The target is a bacterial YdhG-like domain-containing protein.

Target sequence: MDEHVNAYIEKQQSPQREICYELRRIILEALPGVQEEMKWGVPSYDHGNYYIVALKTHVNIGFALKGLSKAERLLLKGKGKTMRHLEVFSLEKIEEKRVVKLILLVHERTQVSSTQNKQ

Starting minibinder: MSREEELKQLRMALDRKVEEAPDLDKDTMINAIKDYYEVIGNPEKFDEEKYKKMSHEELEKTIKEIKEEVS

Folding the sequences together gives this model.
């Protein structure tokens, strides 16, 4: 586990700190061996395909939109053209199965796009 | 990573930083500005002490200005 990501999370206020730790665990368990780094001031995963950011009142977990259908993009919040997110306001409101499903969906879409470009 | 791809990812990151900025802490904004200067090839223009002295509002304005420059 990346020590700079750990330091980022440790400095957060509760409940954001606990939420960040849980979302980090979910990402790392869903994607064993995934790249983890600090980038743009926040924990970033798989070369920017996912991120965690602690905000004033909640935590966002972000997802790349590449390869997602219009219907799949509606599962996420935000106005970004290349990334959207889920908002998490408390630890007990994390829907782990939903988060894992989105992580794996995005992973499949980024892998399929790379594998199929010229098929 | 090609130069074009780096700039595309920078613009995408700045879009979300502008959306997030009202609720970001100052250290996160400062580190995002640091990464901006590294990506554009001018790391020497990042002056950490300058940004640490800025208010939250001044940092928000800086991030918005940076986004406009790379848009």
């Amino acid at each position: 586990m990346d020590e700079h990501v750990n330091a980022y999370i440790e400095k957060q206020q509760s409940p954001q700190r606990e939420i960040c730790y849980e979302l980090r665990r979910i990402i790392l368990e869903a994607l064993p061996g995934v790249q983890e780094e600090m980038k743009w001031g926040v924990p970033s995963y798989d070369h920017g395909n996912y991120y965690i950011v602690a905000l004033k009142t909640h935590v966002n977990i972000g997802f790349a939109l590449k390869g997602l259908s219009k219907a799949e993009r509606l599962l996420l919040k935000g106005k970004g053209k290349t990334m959207r997110h889920l908002e998490v306001f408390s630890l007990e409101k994390i829907e782990e199965k939903r988060v894992v499903k989105l992580i794996l969906l995005v992973h499949e879409r980024t892998q399929v796009s790379s594998t199929q470009n010229k098929q | 990573m090609s130069r074009e791809e780096e700039l595309k990812q920078l613009r995408m990151a700045l879009d979300r930083k502008v959306e997030e900025a009202p609720d970001l802490d100052k250290d996160t904004m400062i580190n995002a500005i640091k990464d901006y200067y590294e990506v554009i090839g001018n790391p020497e223009k990042f002056d950490e002490e300058k940004y640490k002295k800025m208010s939250h509002e001044e940092l928000e304005k800086t991030i918005k200005e940076i986004k406009e420059e790379v848009s």

All structures and binding effects described here are computed, and none has been measured.

Trial 1. The binder's Glu20, in helix 1, hydrogen-bonds to the target's Tyr51. Would E20L leave the binder binding any differently from the running best, which is the starting design?

Prediction: Yes, far more weakly. Leu20 only grazes the target's Tyr51, Val53 and Asn60. It cannot accept a hydrogen bond from the tyrosine hydroxyl, which probably contributes to the loss.

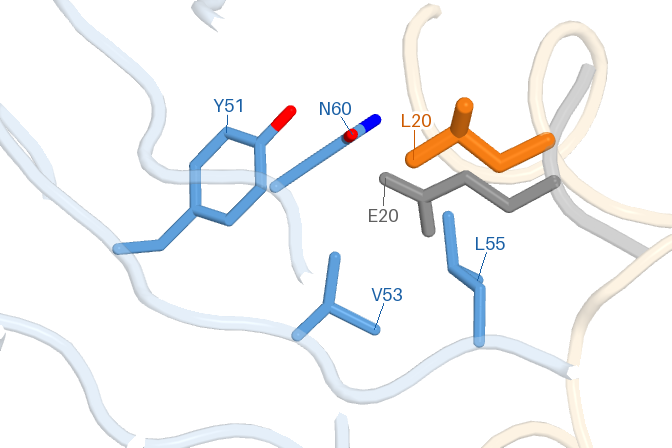
E20L beside the target's Tyr51, Val53 and Asn60, with the old side chain gray, the new one orange and target residues blue. Each close-up shows one of several predicted models, with close polar atoms joined by dashes; the text goes by what most predictions agree on, which may be fewer bonds.

Trial 2. The binder's Asp23, in helix 1, touches the target's Leu55 and Lys56, sharing a backbone hydrogen bond with the latter. Its Asp35, in helix 2, rests against the target's Trp40 and hydrogen-bonds to that residue's backbone. If we swap in D23W and D35Y, does the binder hold on any differently?

Prediction: Yes, it loses much of its hold. The variant cannot be placed reliably on the target. Either large ring could crowd a site that holds a small acid.

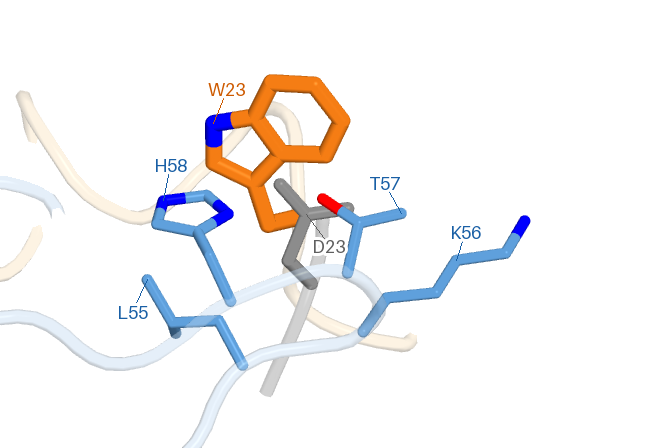
D23W near the target's Leu55 and Lys56.

Trial 3. The binder's Tyr36, in helix 2, just brushes the target's Trp40. Characterise the binding outcome of Y36R.

Prediction: Severely impaired binding, with no dependable model of the complex. So faint a contact does not explain the drop, though the tyrosine may support the binder's own fold.

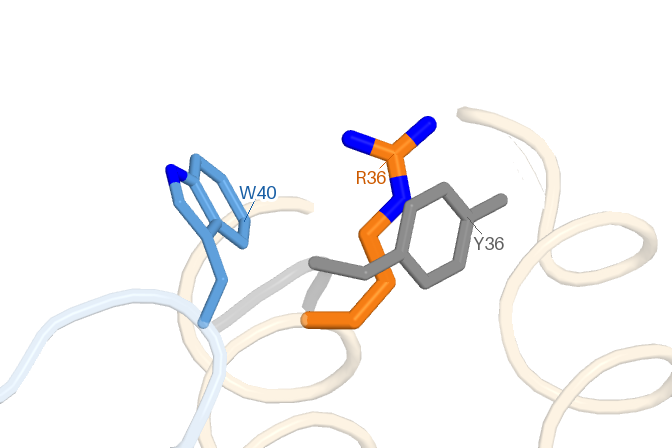
Y36R overlaid on the earlier pose, near the target's Trp40.

Trial 4. The binder's loop residue Leu24 leans on the target's Leu55, and its Val39, in helix 2, on the target's Trp40. Do L24A and V39K together strengthen or weaken the complex?

Prediction: They weaken it greatly, leaving the binder's position uncertain. One mutation shortens a hydrophobic side chain and the other replaces one with a charge, so either or both could be responsible.

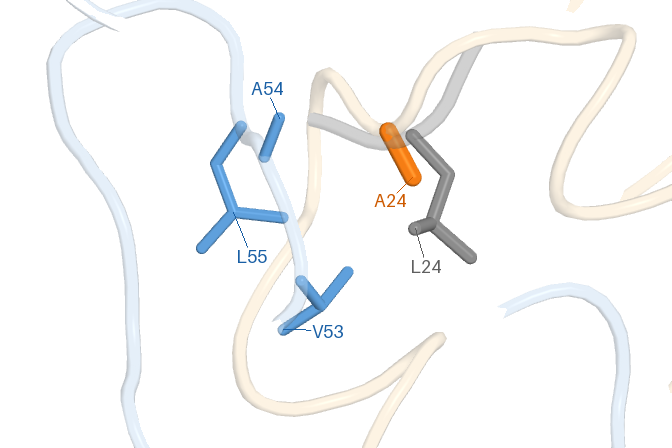
L24A beside the target's Val53, Ala54 and Leu55.

Trial 5. The binder's Glu20 is a hydrogen-bond partner of the target's Tyr51. Does the E20I variant gain or lose affinity compared with the running best?

Prediction: It loses affinity, though less than E20L does. Ile20 makes only glancing contact with the target's Val53 and Asn60, and the binder's Leu24 slips off the target's Leu55. Both hydrophobic replacements give up the bond to Tyr51, suggesting that this site wants a polar partner.

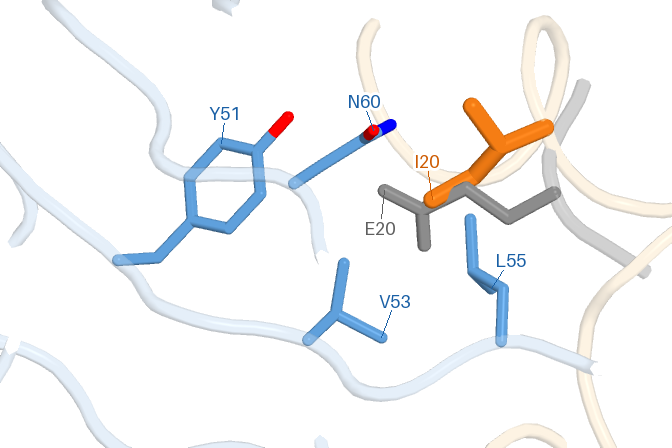
E20I among the target's Tyr51, Val53, Leu55 and Asn60.

Trial 6. In helix 1, the binder's Leu10 lies against the target's Trp40, while its Glu19 skims the target's Gly78, Lys79 and His85. Quick check on L10Q with E19H: gain, loss, or wash?

Prediction: A large loss, and no clear binding arrangement emerges. Glutamine may be too polar a neighbour for the tryptophan ring, but its effect cannot be separated from that of removing the acid at position 19.

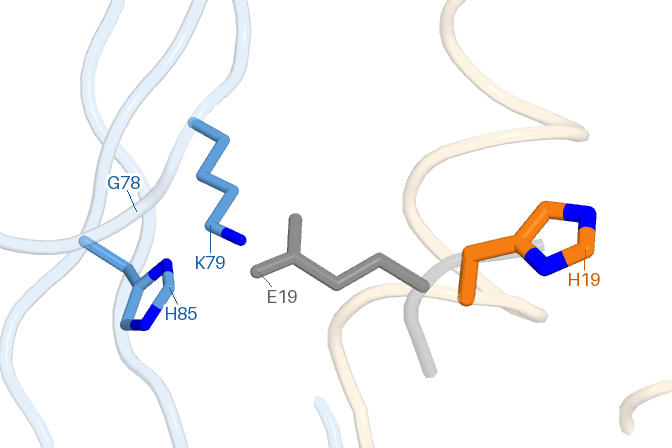
E19H overlaid on the earlier pose, near the target's Gly78, Lys79 and His85.

Trial 7. The binder's Leu24 makes hydrophobic contact with the target's Leu55. Would L24Y change how strongly the binder binds?

Prediction: Yes, it binds more weakly. Tyr24 reaches the target's Val53 as well as Leu55, and the binder's Glu20 gains a hydrogen bond to the target's Asn60. These added contacts do not explain the decline; the ring may simply suit the loop less well than leucine.

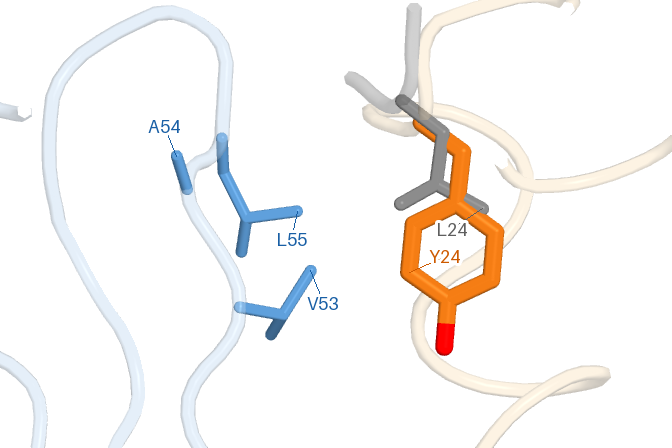
L24Y beside the target's Val53, Ala54 and Leu55.

Trial 8. The binder's Ile66, in helix 4, has no lasting contact with the target. If we swap in I66F, does the binder hold on any differently?

Prediction: Yes, it holds on better, and I66F joins the running best. Phe66 also stays clear of the target, so contacts offer no explanation. The larger hydrophobic side chain may steady the binder's helical bundle.

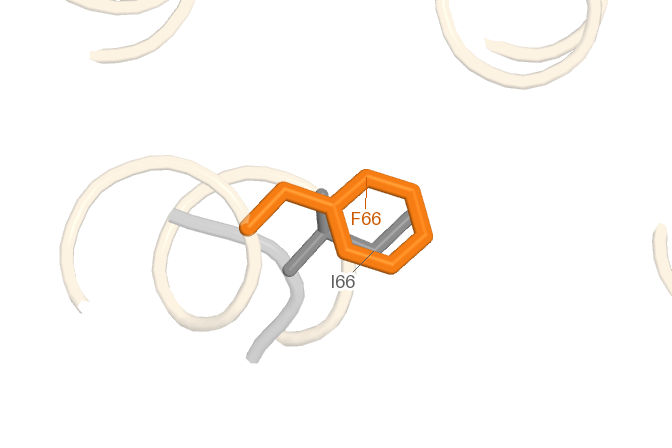
I66F, with no target residue close enough to be drawn.

Trial 9. The binder's Lys8, in helix 1, sits near the like-charged Lys66 of the target. Its Ala32, in helix 2, nestles against the target's Trp40. Characterise the binding outcome of K8Y with A32R.

Prediction: Greatly impaired binding, with no trustworthy placement. Any relief of charge repulsion is outweighed. Arginine may not fit where alanine meets the tryptophan, although neither mutation is tested alone.

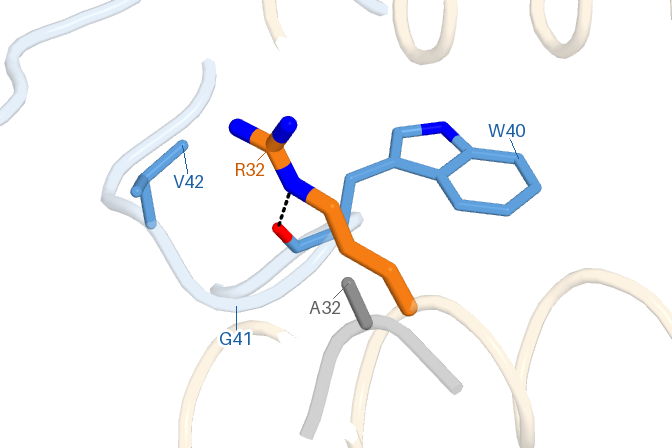
A32R near the target's Trp40, Gly41 and Val42.

Trial 10. In the running best, the binder's Asp35 touches the target's Lys39 and Trp40 and hydrogen-bonds to the Trp40 backbone. Does D35W strengthen or weaken the complex?

Prediction: It weakens it sharply, and the binder's orientation is unresolved. Tryptophan lacks the carboxylate that suits a backbone amide and a neighbouring lysine, which is a likely cause.

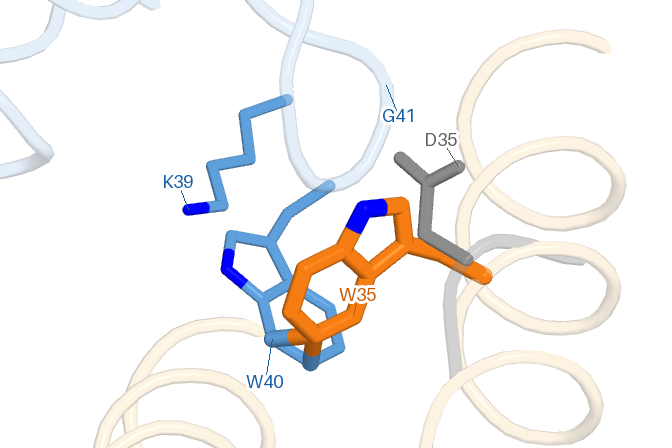
D35W beside the target's Lys39, Trp40 and Gly41.

Trial 11. The binder's Ala13, in helix 1, sits against the target's Trp40. Does the A13K variant gain or lose affinity?

Prediction: It loses a great deal, and the modelled complex becomes unreliable. Alanine's methyl group probably lets the helix approach the ring closely, leaving little room for a long, charged lysine.

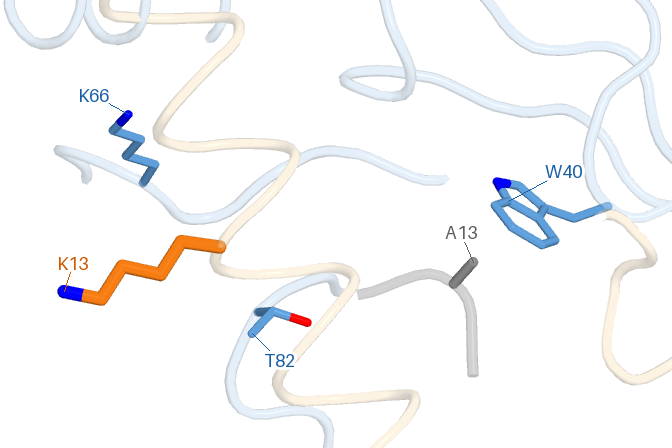
A13K overlaid on the earlier pose, near the target's Trp40, Lys66 and Thr82.

Trial 12. The binder's Arg16, in helix 1, lies along the target's Tyr51 and Met83, and its Thr28, in helix 2, meets the target's Gly41. R16K with T28V: gain, loss, or wash?

Prediction: A heavy loss, with no settled position for the binder. Lysine keeps the charge but lacks arginine's flat end, while valine keeps threonine's shape without its hydroxyl. This pair alone cannot show which difference matters.

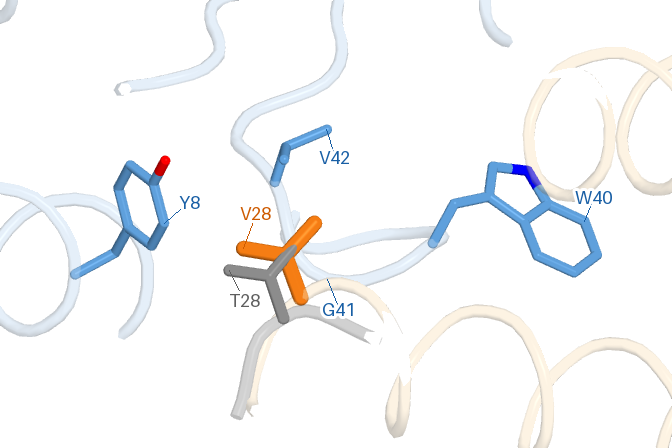
T28V overlaid on the earlier pose, near the target's Trp40, Gly41 and Val42.

Trial 13. The binder's Leu10 helps cover the target's Trp40. Would L10D leave the binder binding any differently?

Prediction: Yes, much more weakly, and how it would dock is unclear. A short, charged side chain is probably a poor substitute for leucine against an aromatic ring. The loss with the pair containing L10Q fits the same preference for a hydrophobic residue.

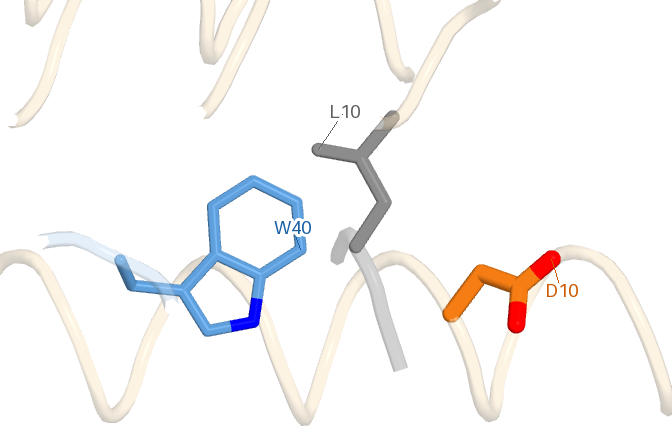
L10D overlaid on the earlier pose, beside the target's Trp40.

Trial 14. The binder's Leu24 rests on the target's Leu55. If we swap in L24E, does the binder hold on any differently?

Prediction: Yes, its hold is far poorer, and no credible complex results. A carboxylate is ill matched to this hydrophobic patch. Since tyrosine also does worse, leucine's shape probably matters as well, perhaps to the loop itself.

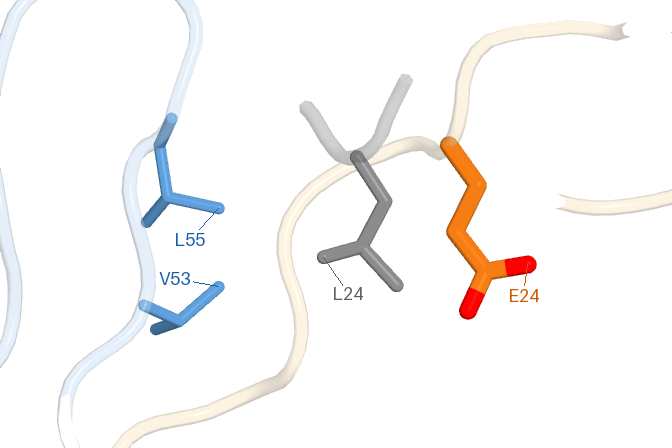
L24E overlaid on the earlier pose, near the target's Val53 and Leu55.

Trial 15. The binder's Asp23 touches the target's Leu55 and shares a backbone hydrogen bond with its Lys56. The binder's Asp35 contacts the target's Lys39 and bonds to its Trp40 backbone. Characterise the binding outcome of D23E with D35G.

Prediction: Badly impaired binding, with the docking left in doubt. Glycine removes the carboxylate and may loosen helix 2. Every variant lacking Asp35 fares poorly, though D23E could contribute here.

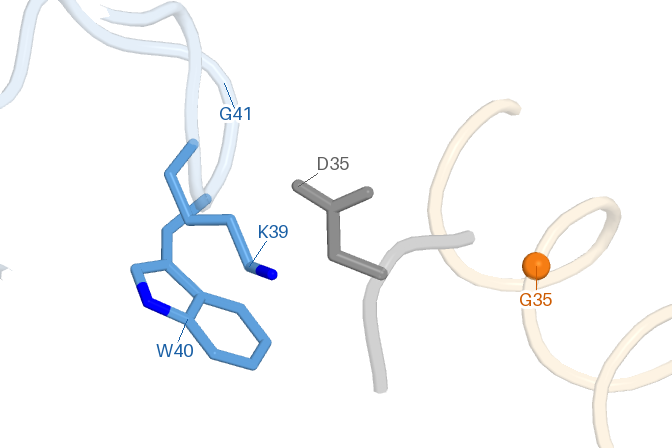
D35G overlaid on the earlier pose, beside the target's Lys39, Trp40 and Gly41.

Trial 16. The binder's Arg16 contacts the target's Tyr51 and Met83. Does R16Q strengthen or weaken the complex?

Prediction: It does neither, and the running best stands. Gln16 touches the same target residues, suggesting that covering this surface matters more than carrying a positive charge.

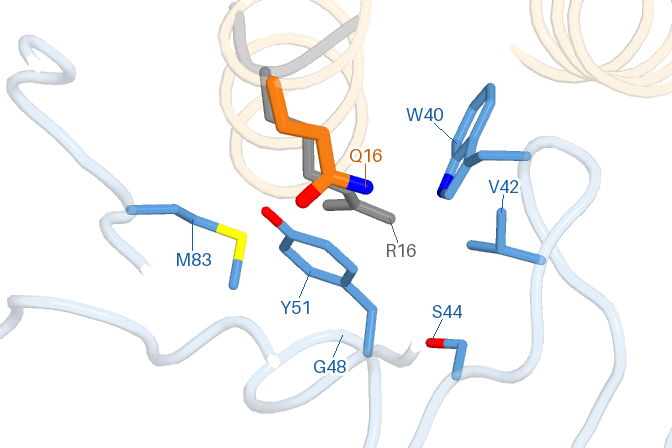
R16Q near the target's Val42, Tyr51 and Met83.

Trial 17. The binder's Arg16 still faces the target's Tyr51 and Met83. Does the R16W variant gain or lose affinity?

Prediction: It gains affinity, and R16W is carried forward. Trp16 keeps those contacts and adds the target's Val42 and Val53. Its broad ring probably covers this largely hydrophobic patch more fully than arginine or glutamine can. The gain comes even though the binder's Asp23 loses its backbone bond to the target's Lys56 and its Leu24 leaves the target's Leu55.

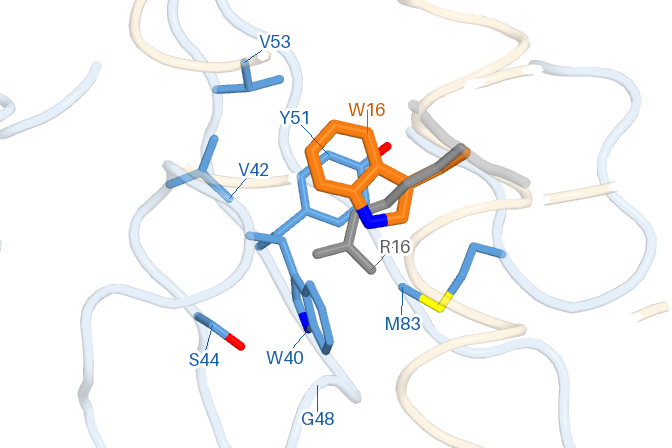
R16W among the target's Val42, Tyr51, Val53 and Met83.

Trial 18. The binder's Gln9, in helix 1, touches the target's His47 and hydrogen-bonds to its backbone. The binder's Thr28 sits against the target's Gly41. Q9E with T28V: gain, loss, or wash?

Prediction: A gain, and both mutations enter the running best. Glu9 forms a salt bridge with the target's Lys39, hydrogen-bonds to Trp40 and touches His47 and Gly48, despite lying near the target's like-charged Glu37. Val28 keeps the Gly41 contact. Elsewhere, the binder's Glu19 gains a hydrogen bond to the target's Gly80 backbone, while its Asp35 loses contact with Lys39. The salt bridge is a plausible contributor, but neither mutation is isolated. T28V is evidently tolerable here, unlike in its earlier pairing with R16K.

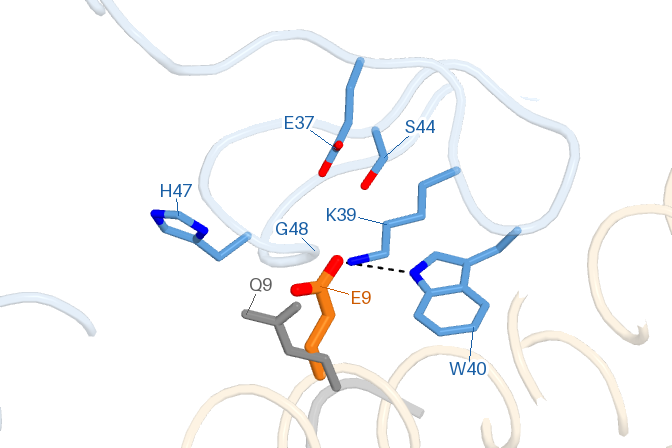
Q9E near the target's Glu37, Lys39, Trp40, His47 and Gly48.

The best design overall carries Q9E, R16W, T28V and I66F. It is predicted to bind far better than the starting design, with a confidently modelled interface.

Final sequence: MSREEELKELRMALDWKVEEAPDLDKDVMINAIKDYYEVIGNPEKFDEEKYKKMSHEELEKTIKEFKEEVS

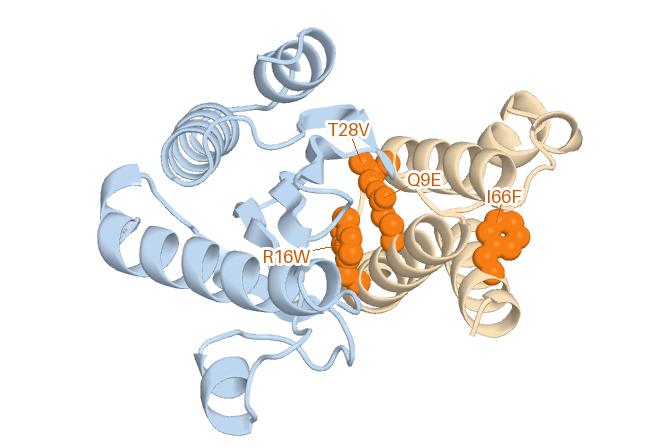
The whole final complex, with the target pale blue, the binder pale orange and the mutated side chains as orange spheres.

The predictions favor a binder that closely surrounds the target's Trp40. That means hydrophobic Leu10 and small Ala13 on the binder, supported by Ala32 and Val39, whose replacements are tested only in pairs. The binder's Lys17 and Asp35 hydrogen-bond to that tryptophan's backbone.

On the target's Val42, Tyr51, Val53 and Met83, the predictions favor a broad aromatic side chain at binder position 16. Beside it, position 20 needs a polar partner such as glutamate for the target's Tyr51 and Asn60. An acid at binder position 9 appears to suit the target's Lys39, at least with valine at 28, and phenylalanine is favored at binder position 66, away from the interface.

The changes to avoid in the binder are charge at position 10, a long charged side chain at 13, aliphatic residues at 20 and loss of Asp35. The predictions also favor keeping Leu24 and Tyr36, even though neither makes a firm target contact in the final model.